Edits to an antibody Fv modelled against a STAS domain protein

The target is a STAS domain-containing protein from the Rhizobium/Agrobacterium group.

Target sequence: MVPEILTLPSSLSIRGITAAHESLLDALKTNKAVTIDIPADAHADLSFIQLIEASRVYARTEGKYVTLMKPASQSVLDTLRRGGFLNDMDEASRLFWLHGKEIQ

Starting Fv, numbered sequentially along each chain: VH: QVQLQQPGAELVKPGASVRLSCKASGYTSKSNSIYWVRQRPGQGLQSIGGIDLESSKTNFNERFKTKATLTVDKSSSIAYLQLNSLTSEDSAVYYCTRLLYVDGIRILDYWGQGTLVTVSA VL: DIQMTQTTSSLSASLGDRVTISCRASQDIGFHLNWYQQKPDGTVKLLIYYGVNFGSGVSSRFSGSGSGTDYSLTIKNLEQEDIATYFCQQFKELPLTFGGGTKLEIK

The two are predicted to dock like this:
Amino acid sequence: MVPEILTLPSSLSIRGITAAHESLLDALKTNKAVTIDIPADAHADLSFIQLIEASRVYARTEGKYVTLMKPASQSVLDTLRRGGFLNDMDEASRLFWLHGKEIQ
Amino acid sequence: QVQLQQPGAELVKPGASVRLSCKASGYTSKSNSIYWVRQRPGQGLQSIGGIDLESSKTNFNERFKTKATLTVDKSSSIAYLQLNSLTSEDSAVYYCTRLLYVDGIRILDYWGQGTLVTVSA
Amino acid sequence: DIQMTQTTSSLSASLGDRVTISCRASQDIGFHLNWYQQKPDGTVKLLIYYGVNFGSGVSSRFSGSGSGTDYSLTIKNLEQEDIATYFCQQFKELPLTFGGGTKLEIK
């Protein structure tokens, strides 16, 4: 079965983050695999990164797959950098966020 | 940038052995495996096996267990594929590629340019 | 071993077309499938992994789909640079196995 594709809104403000959280949890509860599609023009803050990271932990605990359809956009990458996520990034995170691309 | 450097060609005689090299560079992660794939003329891709650059642990396609030996020189980050008792059926392009295996996902995301092995009398 | 079959060995299409390349596994692989592009010069590139995810730097003109034993790669708005041979590859179990390839040519 093809993974359930979950397309997120471009605005991931406090209201949008709550809706994204509920949508992602519902998708993971009902599917063995979920692929998240973040619009290229989306603006994401640190709380969004933490939501996604929590979803990865949940999926790993439940024996499920969560992936990111496209590598992190420049906006998301900048947020990852500001949050310190790119320091000592493990291989699972590199595959998830960067699709294996080695960071400079 | 990740790069896998392979010699372009090797000409060998039937019955001989050859050792193919794959020099890995540009890696920033600790978890790297080199996987080997061959392509005979006009045919598809066939897995040979892989070796972990850190632990030297190998896995082989059973078909190649006696034909091939995989080794690594950790200090230089060079992986080696040795092919034994060569016949004309071993003439092919031999690729090395990076195998990334995490969270149940396996990908071959960086590929060398391949080494053309020609077995000729 | 899991056998991967690409019954179409060669495909010809025009610039701007949409083409679909099929791949069938000998058993259910649960979207544990990757797609690779091999250019005429022998250069190989990961296009799609785990059924639908884009490899690094890959155009959104490529997309993967399918389920169970039947999988497809779709290329829309065909461009000259898409002249290549396309391989599916399963990673459900070792050894990793590839389809026979589909050679795409532009009319």

All structures and binding effects here are computed estimates that would need confirmation by experiment.

Design 1. Heavy-chain Y101S replaces a CDR-H3 tyrosine that has no stable contact with the target. For this variant, the predicted affinity improves, and it becomes the current lead. Ser101 makes no stable contact either, but heavy-chain Ser29 shifts its hydrogen bonding from target Glu91 to Glu102, and heavy-chain Tyr27 now rests against Glu102. The effect is probably indirect, with the smaller side chain letting the loops settle differently.

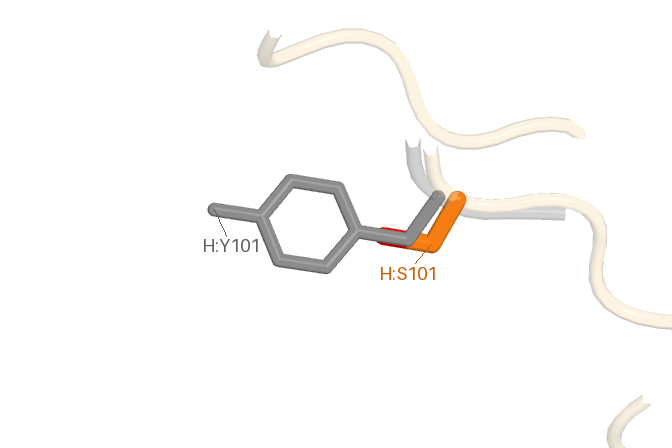
The site of heavy-chain Y101S, with no target residue near enough to draw; close-ups show the old side chain in gray, the new one in orange and target residues in blue. Here and below, any dashes link polar atoms that lie close in one sampled model; only those that persist from model to model count as bonds in the text.

Design 2. Heavy-chain L100H alters a CDR-H3 leucine that lies against Glu91 and Leu95 on a target helix. When binding is modelled, the variant binds less strongly than the current lead and is set aside. His100 hydrogen-bonds to Glu91 and touches Arg94 and Leu95, while heavy-chain Tyr27 loses target Glu102. The new bond may not repay the cost of burying a polar ring beside Leu95.

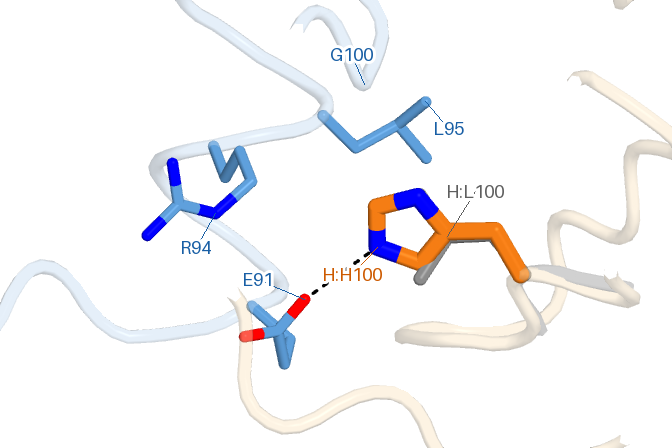
Heavy-chain L100H with target Glu91, Arg94, Leu95 and Gly100.

Design 3. Heavy-chain L99E + light-chain G51V changes residues in CDR-H3 and CDR-L2, neither in stable contact with the target. The pair improves predicted binding and is carried forward. Glu99 stays out of contact, whereas Val51 meets target Pro3. Light-chain Phe31 and Tyr50 also reach target Ala33, and light-chain Val52 reaches target Val2. Broader nonpolar contact near the target's N-terminus is a plausible cause, although neither edit is tested alone.

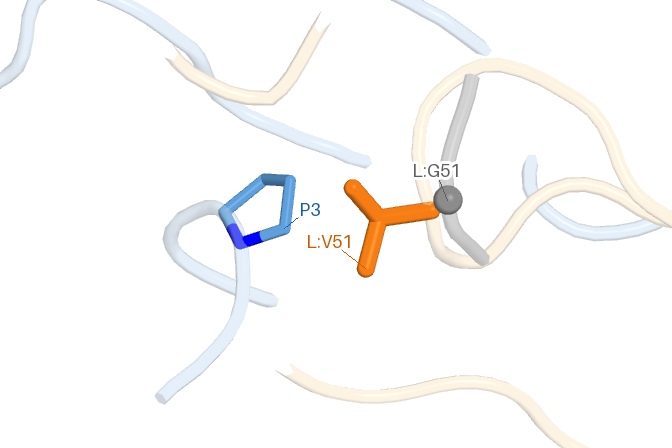
Light-chain G51V with target Pro3.

Design 4. Light-chain N53T edits a CDR-L2 asparagine that hydrogen-bonds to Thr67 on a target strand and lies against Met69. The variant is predicted to bind less avidly than the current lead and is dropped. Thr53 keeps both interactions, so the local contacts do not explain the decline. Farther away, heavy-chain Ile107 loses target Leu95 and heavy-chain Tyr110 loses its bond to the target Glu102 backbone, which suggests a shift in how the Fv sits.

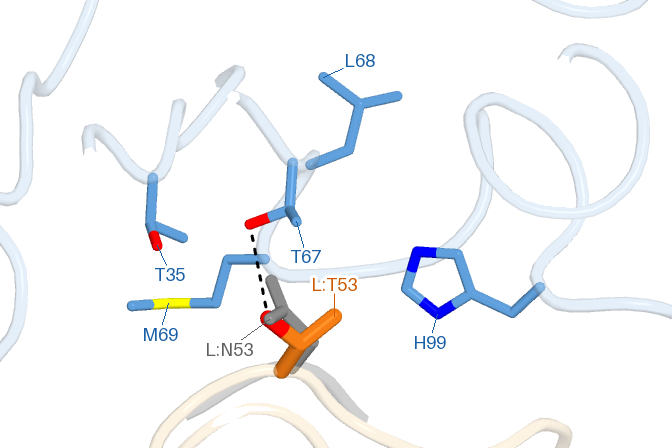
Light-chain N53T with target Thr35, Thr67, Leu68, Met69 and His99.

Design 5. Light-chain Y49G removes a framework tyrosine that rests on target Leu95 and His99, hydrogen-bonding to the backbone of the former and to His99. The predicted binding outlook is strongly negative, and the current lead stays. The complex can no longer be modelled with confidence. Glycine offers nothing in place of the ring, so it probably leaves a gap in the middle of the interface.

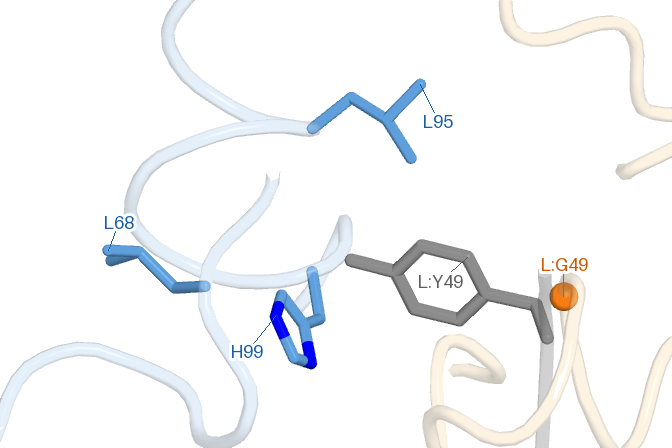
Light-chain Y49G with target Leu68, Leu95 and His99.

Design 6. Heavy-chain I105W + light-chain N53H replaces the CDR-H3 isoleucine lying on target Tyr65 and Leu95, along with the asparagine that contacts target Thr67 and Met69. For this variant, the predicted affinity declines steeply, and neither edit is kept. No reliable binding arrangement emerges. Both new side chains are larger and may crowd the interface, but their effects cannot be separated.

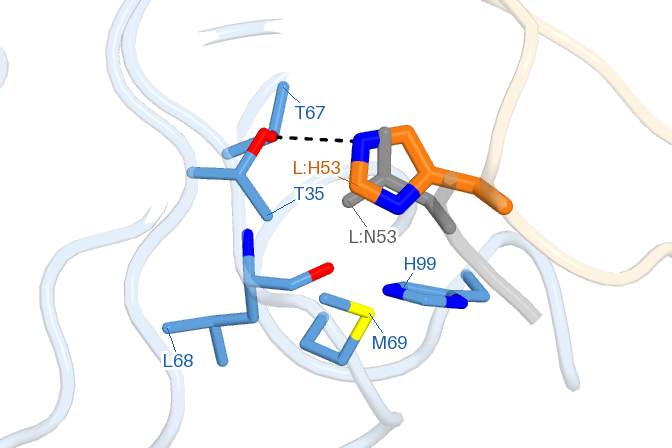
Light-chain N53H with target Thr35, Thr67, Leu68, Met69 and His99.

Design 7. Heavy-chain S29F + light-chain N53P changes a CDR-H1 serine, here hydrogen-bonded to target Glu91 and Glu102, and the same asparagine at target Thr67 and Met69. In the model, the variant binds about as strongly as the current lead, which is retained. Phe29 has no stable contact, heavy-chain Thr28 loses its bonds to target Glu102, and heavy-chain Ile107 leaves target Leu95. Pro53 trades its predecessor's contacts for packing against target Thr67 and Leu68, and light-chain Val52 gains target Ile5 and Met69. The added packing may offset the lost hydrogen bonds.

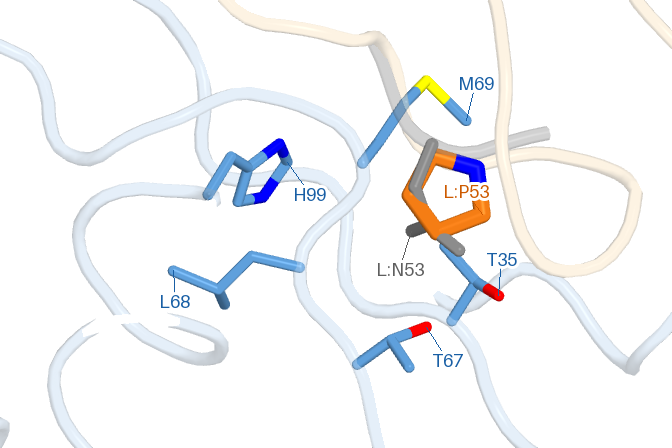
Light-chain N53P with target Thr35, Thr67, Leu68, Met69 and His99.

Design 8. Heavy-chain D103L + light-chain Y49P removes a CDR-H3 salt bridge to target Arg60 and the tyrosine over target Leu95 and His99. The combination severely impairs predicted binding and is discarded. The position of the Fv on the target becomes uncertain. Leucine cannot pair with arginine's charge, and proline may distort the framework. Since losing Tyr49 alone is very costly in design 5, this result does not establish the value of the salt bridge.

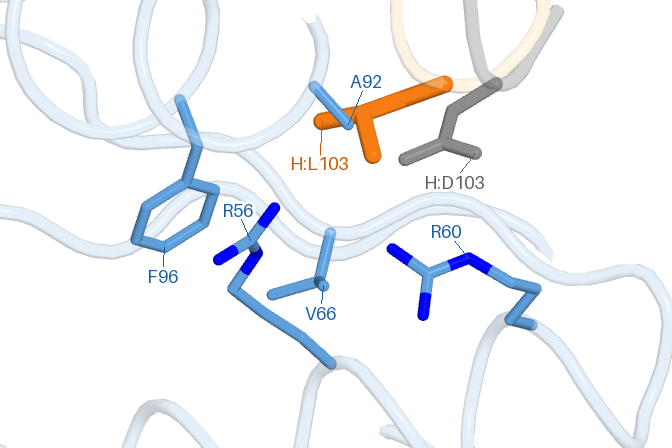
Heavy-chain D103L, laid onto the earlier design's pose, with target Arg56, Arg60, Val66, Ala92 and Phe96.

Design 9. Light-chain S56P edits a CDR-L2 serine that only grazes target Pro71 and Lys101. The variant is expected to bind about as well as the current lead and is not adopted. Pro56 settles against target His99 and Lys101, but this contact at the rim appears to add little.

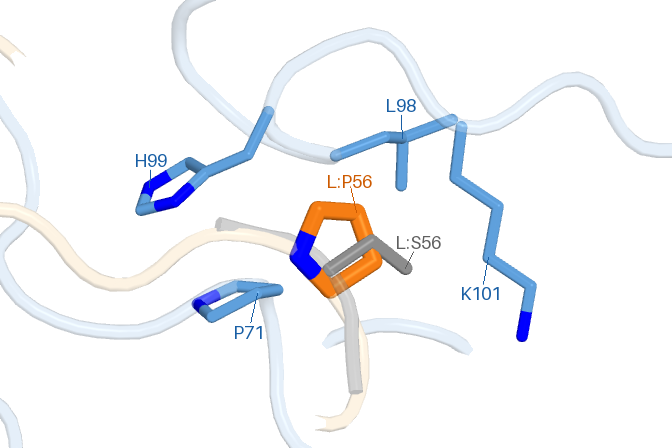
Light-chain S56P with target Pro71, Leu98, His99 and Lys101.

Design 10. Heavy-chain Y110F + light-chain Y49S alters two tyrosines. The first, in CDR-H3, lies against target Glu102 and hydrogen-bonds to its backbone, and the second covers target Leu95 and His99. The computed outlook for binding is markedly negative, so the current lead stands. Phe110 only brushes target Gly100, and Ser49 holds no stable contact. Heavy-chain Thr28 loses its backbone bond to target Glu102, heavy-chain Leu100 leaves target Glu91, and light-chain Val51 leaves target Pro3. Serine keeps a hydroxyl but is probably too short to stand in for Tyr49, though Y110F may also contribute.

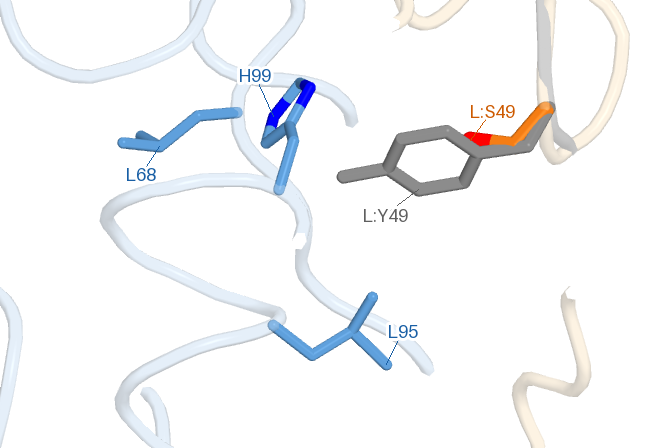
Light-chain Y49S with target Leu68, Leu95 and His99.

Design 11. Heavy-chain I105T places a smaller, polar residue where isoleucine spans target Tyr65 and Leu95. For this variant, the predicted affinity falls sharply, and the edit is rejected. Thr105 keeps Leu95 but loses Tyr65, and light-chain Phe31 and Tyr50 both come away from target Ala33. Nonpolar contact with the Tyr65 ring therefore seems important, perhaps also for seating the neighbouring light-chain loops.

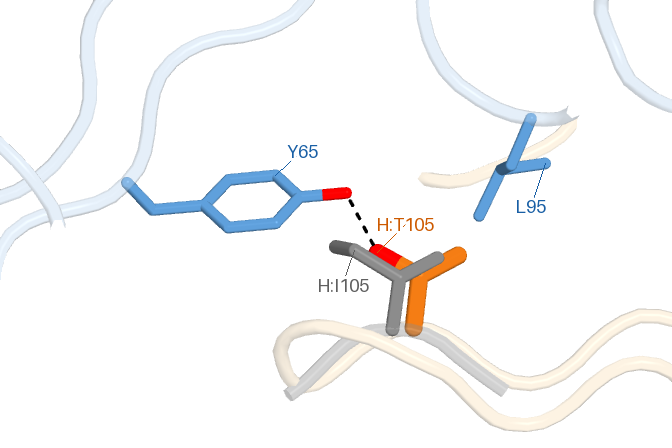
Heavy-chain I105T with target Tyr65 and Leu95.

Design 12. Heavy-chain V102Q lengthens a CDR-H3 residue that sits against target Glu91, Ala92 and Leu95. The variant is predicted to bind more strongly than the current lead and replaces it. Gln102 lies along Ala92, Leu95 and Phe96 and hydrogen-bonds to the backbone of target Val66. Heavy-chain Ser101 now bonds to target Glu91, and light-chain His32 packs against target Tyr65. In exchange, heavy-chain Leu100 and Ile105 lose Leu95, and heavy-chain Tyr110 loses its bond to target Glu102. Glutamine probably suits the site because its stem can pack against the helix while its amide reaches a backbone partner on the strand.

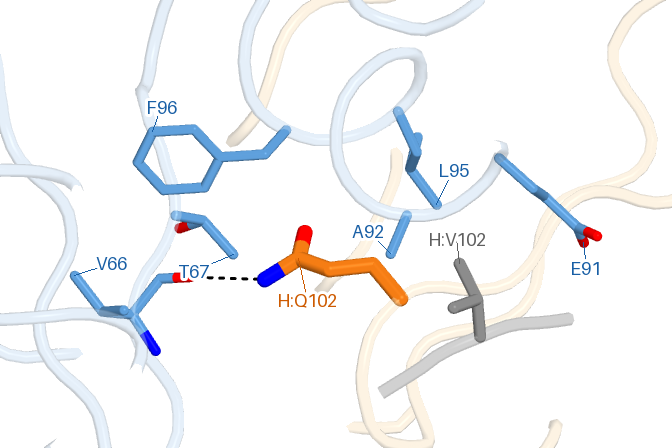
Heavy-chain V102Q with target Val66, Thr67, Glu91, Ala92, Leu95 and Phe96.

Design 13. Heavy-chain I107V + light-chain H32F trims a CDR-H3 isoleucine touching target Leu95 and replaces a CDR-L1 histidine that both packs against and hydrogen-bonds to target Tyr65. Together the edits improve predicted binding, and both enter the current lead. Val107 retains Leu95, and Phe32 stays against Tyr65 without the hydrogen bond. Light-chain Tyr50 gains target Thr67, while light-chain Val51 loses target Pro3. A less polar ring may be easier to bury beside Tyr65, but the gain cannot be assigned to either edit.

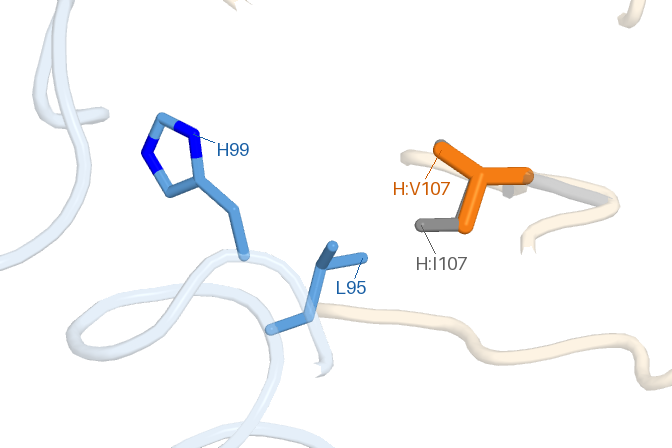
Heavy-chain I107V with target Leu95 and His99.

Design 14. Light-chain Y49F removes only the hydroxyl from the tyrosine that packs against and hydrogen-bonds to target Leu95 and His99. The variant is expected to bind about as well as the current lead, which keeps Tyr49. Phe49 gives up both hydrogen bonds but still covers both residues, and light-chain Asn53 picks up contact with target Met69. Set against the glycine, proline and serine variants, this suggests that the ring matters much more than the hydroxyl.

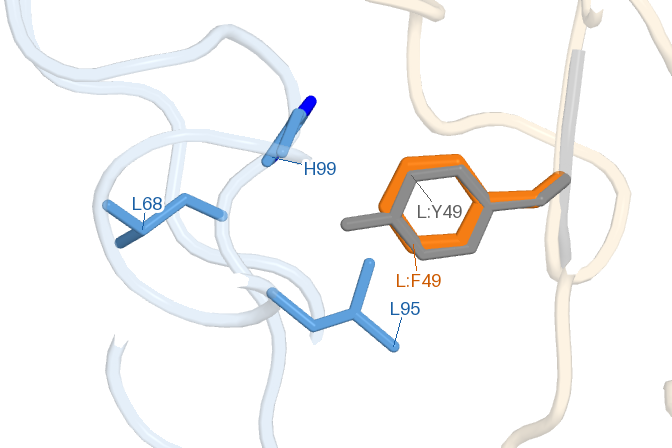
Light-chain Y49F with target Leu68, Leu95 and His99.

Design 15. Heavy-chain S31A edits a CDR-H1 serine in marginal contact with target Glu91. The predicted binding outlook is neutral, and the edit is not carried forward. Ala31 makes no stable contact, and heavy-chain Thr28 loses a hydrogen bond to target Arg94. Neither interaction seems to contribute much.

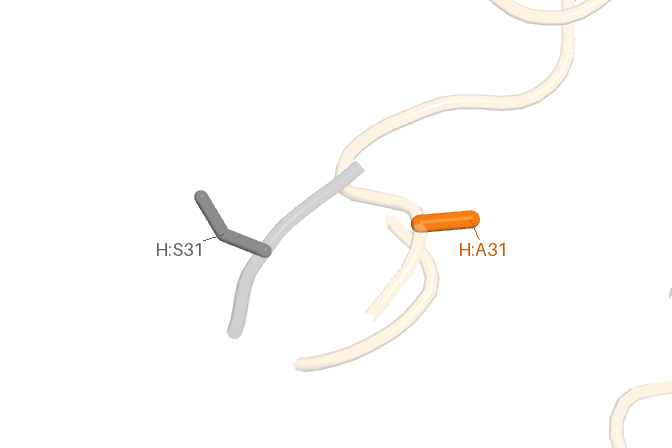
Heavy-chain S31A, with the old binder laid onto the new pose and no target residue near enough to draw.

Design 16. Heavy-chain T28Q replaces a CDR-H1 threonine that hydrogen-bonds to target Arg94 and Glu102 through its side chain, and to Glu102 through its backbone. For this variant, the predicted affinity holds steady, and the current lead is unchanged. Gln28 keeps only the backbone bond. The side-chain bonds may be worth little because water can replace them.

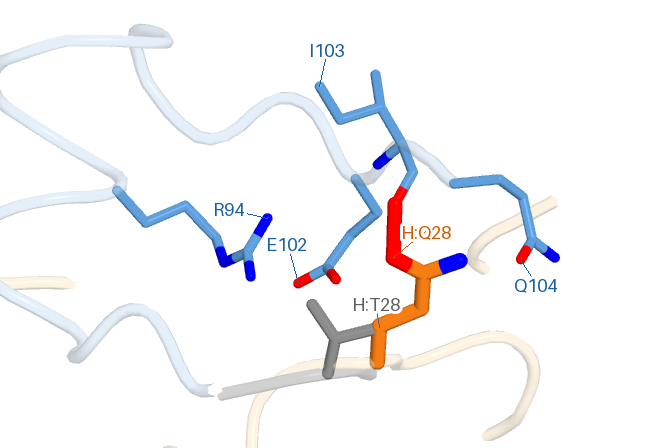
Heavy-chain T28Q with target Arg94, Glu102, Ile103 and Gln104.

Design 17. Heavy-chain Y110D changes a tyrosine that by now only skims target Gly100, Lys101 and Glu102. In the model, the variant binds about as strongly as the current lead and is not taken up. Asp110 has no stable target contact, which fits a position that has become peripheral.

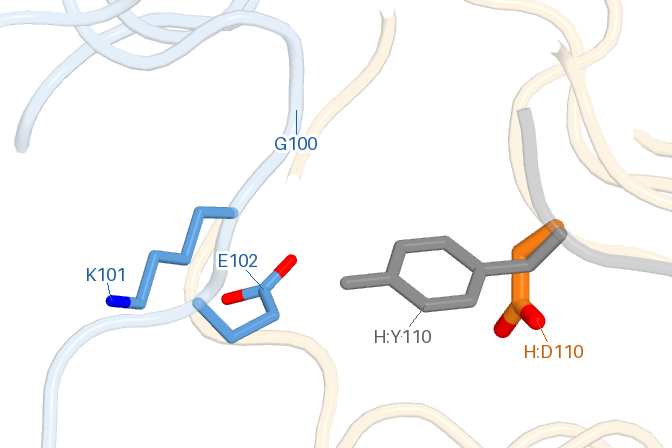
Heavy-chain Y110D with target Gly100, Lys101 and Glu102.

The best overall is design 13, which carries heavy-chain L99E + Y101S + V102Q + I107V and light-chain H32F + G51V. It is predicted to bind far better than the starting Fv, and its interface is modelled with confidence.

Final Fv: VH: QVQLQQPGAELVKPGASVRLSCKASGYTSKSNSIYWVRQRPGQGLQSIGGIDLESSKTNFNERFKTKATLTVDKSSSIAYLQLNSLTSEDSAVYYCTRELSQDGIRVLDYWGQGTLVTVSA VL: DIQMTQTTSSLSASLGDRVTISCRASQDIGFFLNWYQQKPDGTVKLLIYYVVNFGSGVSSRFSGSGSGTDYSLTIKNLEQEDIATYFCQQFKELPLTFGGGTKLEIK

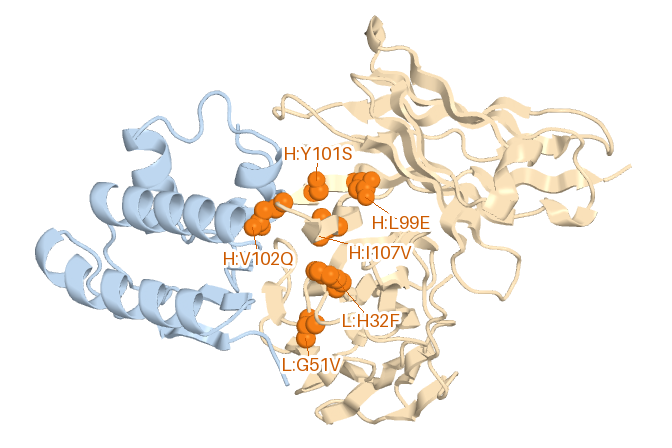
The whole final complex, with the target in pale blue, the binder in pale orange and the side chains that differ from the start as orange spheres.

For this target, the predictions favor nonpolar cover over Leu95, His99 and Tyr65. Light-chain position 49 calls for an aromatic ring, either tyrosine or phenylalanine. Around target Tyr65, the favored design has heavy-chain Ile105 and light-chain Phe32 and Tyr50. Along the helix bearing target Leu95, leucine is preferred to histidine at heavy-chain 100, serine to tyrosine at 101, and glutamine, which reaches the target Val66 backbone, to valine at 102.

The best design also has light-chain Phe31 and Val52 against the target's N-terminus, and a backbone pairing between light-chain Phe54 and target Met69. Salt bridges join heavy-chain Lys30, Arg98 and Asp103 to target Asp88, Glu102 and Arg60, respectively. None of these contacts is tested in isolation. Heavy-chain positions 28, 31 and 110 and light-chain 56 tolerate the single edits tried, without predicted gain.

The predictions argue against losing the ring at light-chain 49, shrinking heavy-chain Ile105 to threonine, placing threonine at light-chain 53, or enlarging heavy-chain 105 and light-chain 53 together. They favor preserving the central packing over adding hydrogen bonds or rim contacts for their own sake.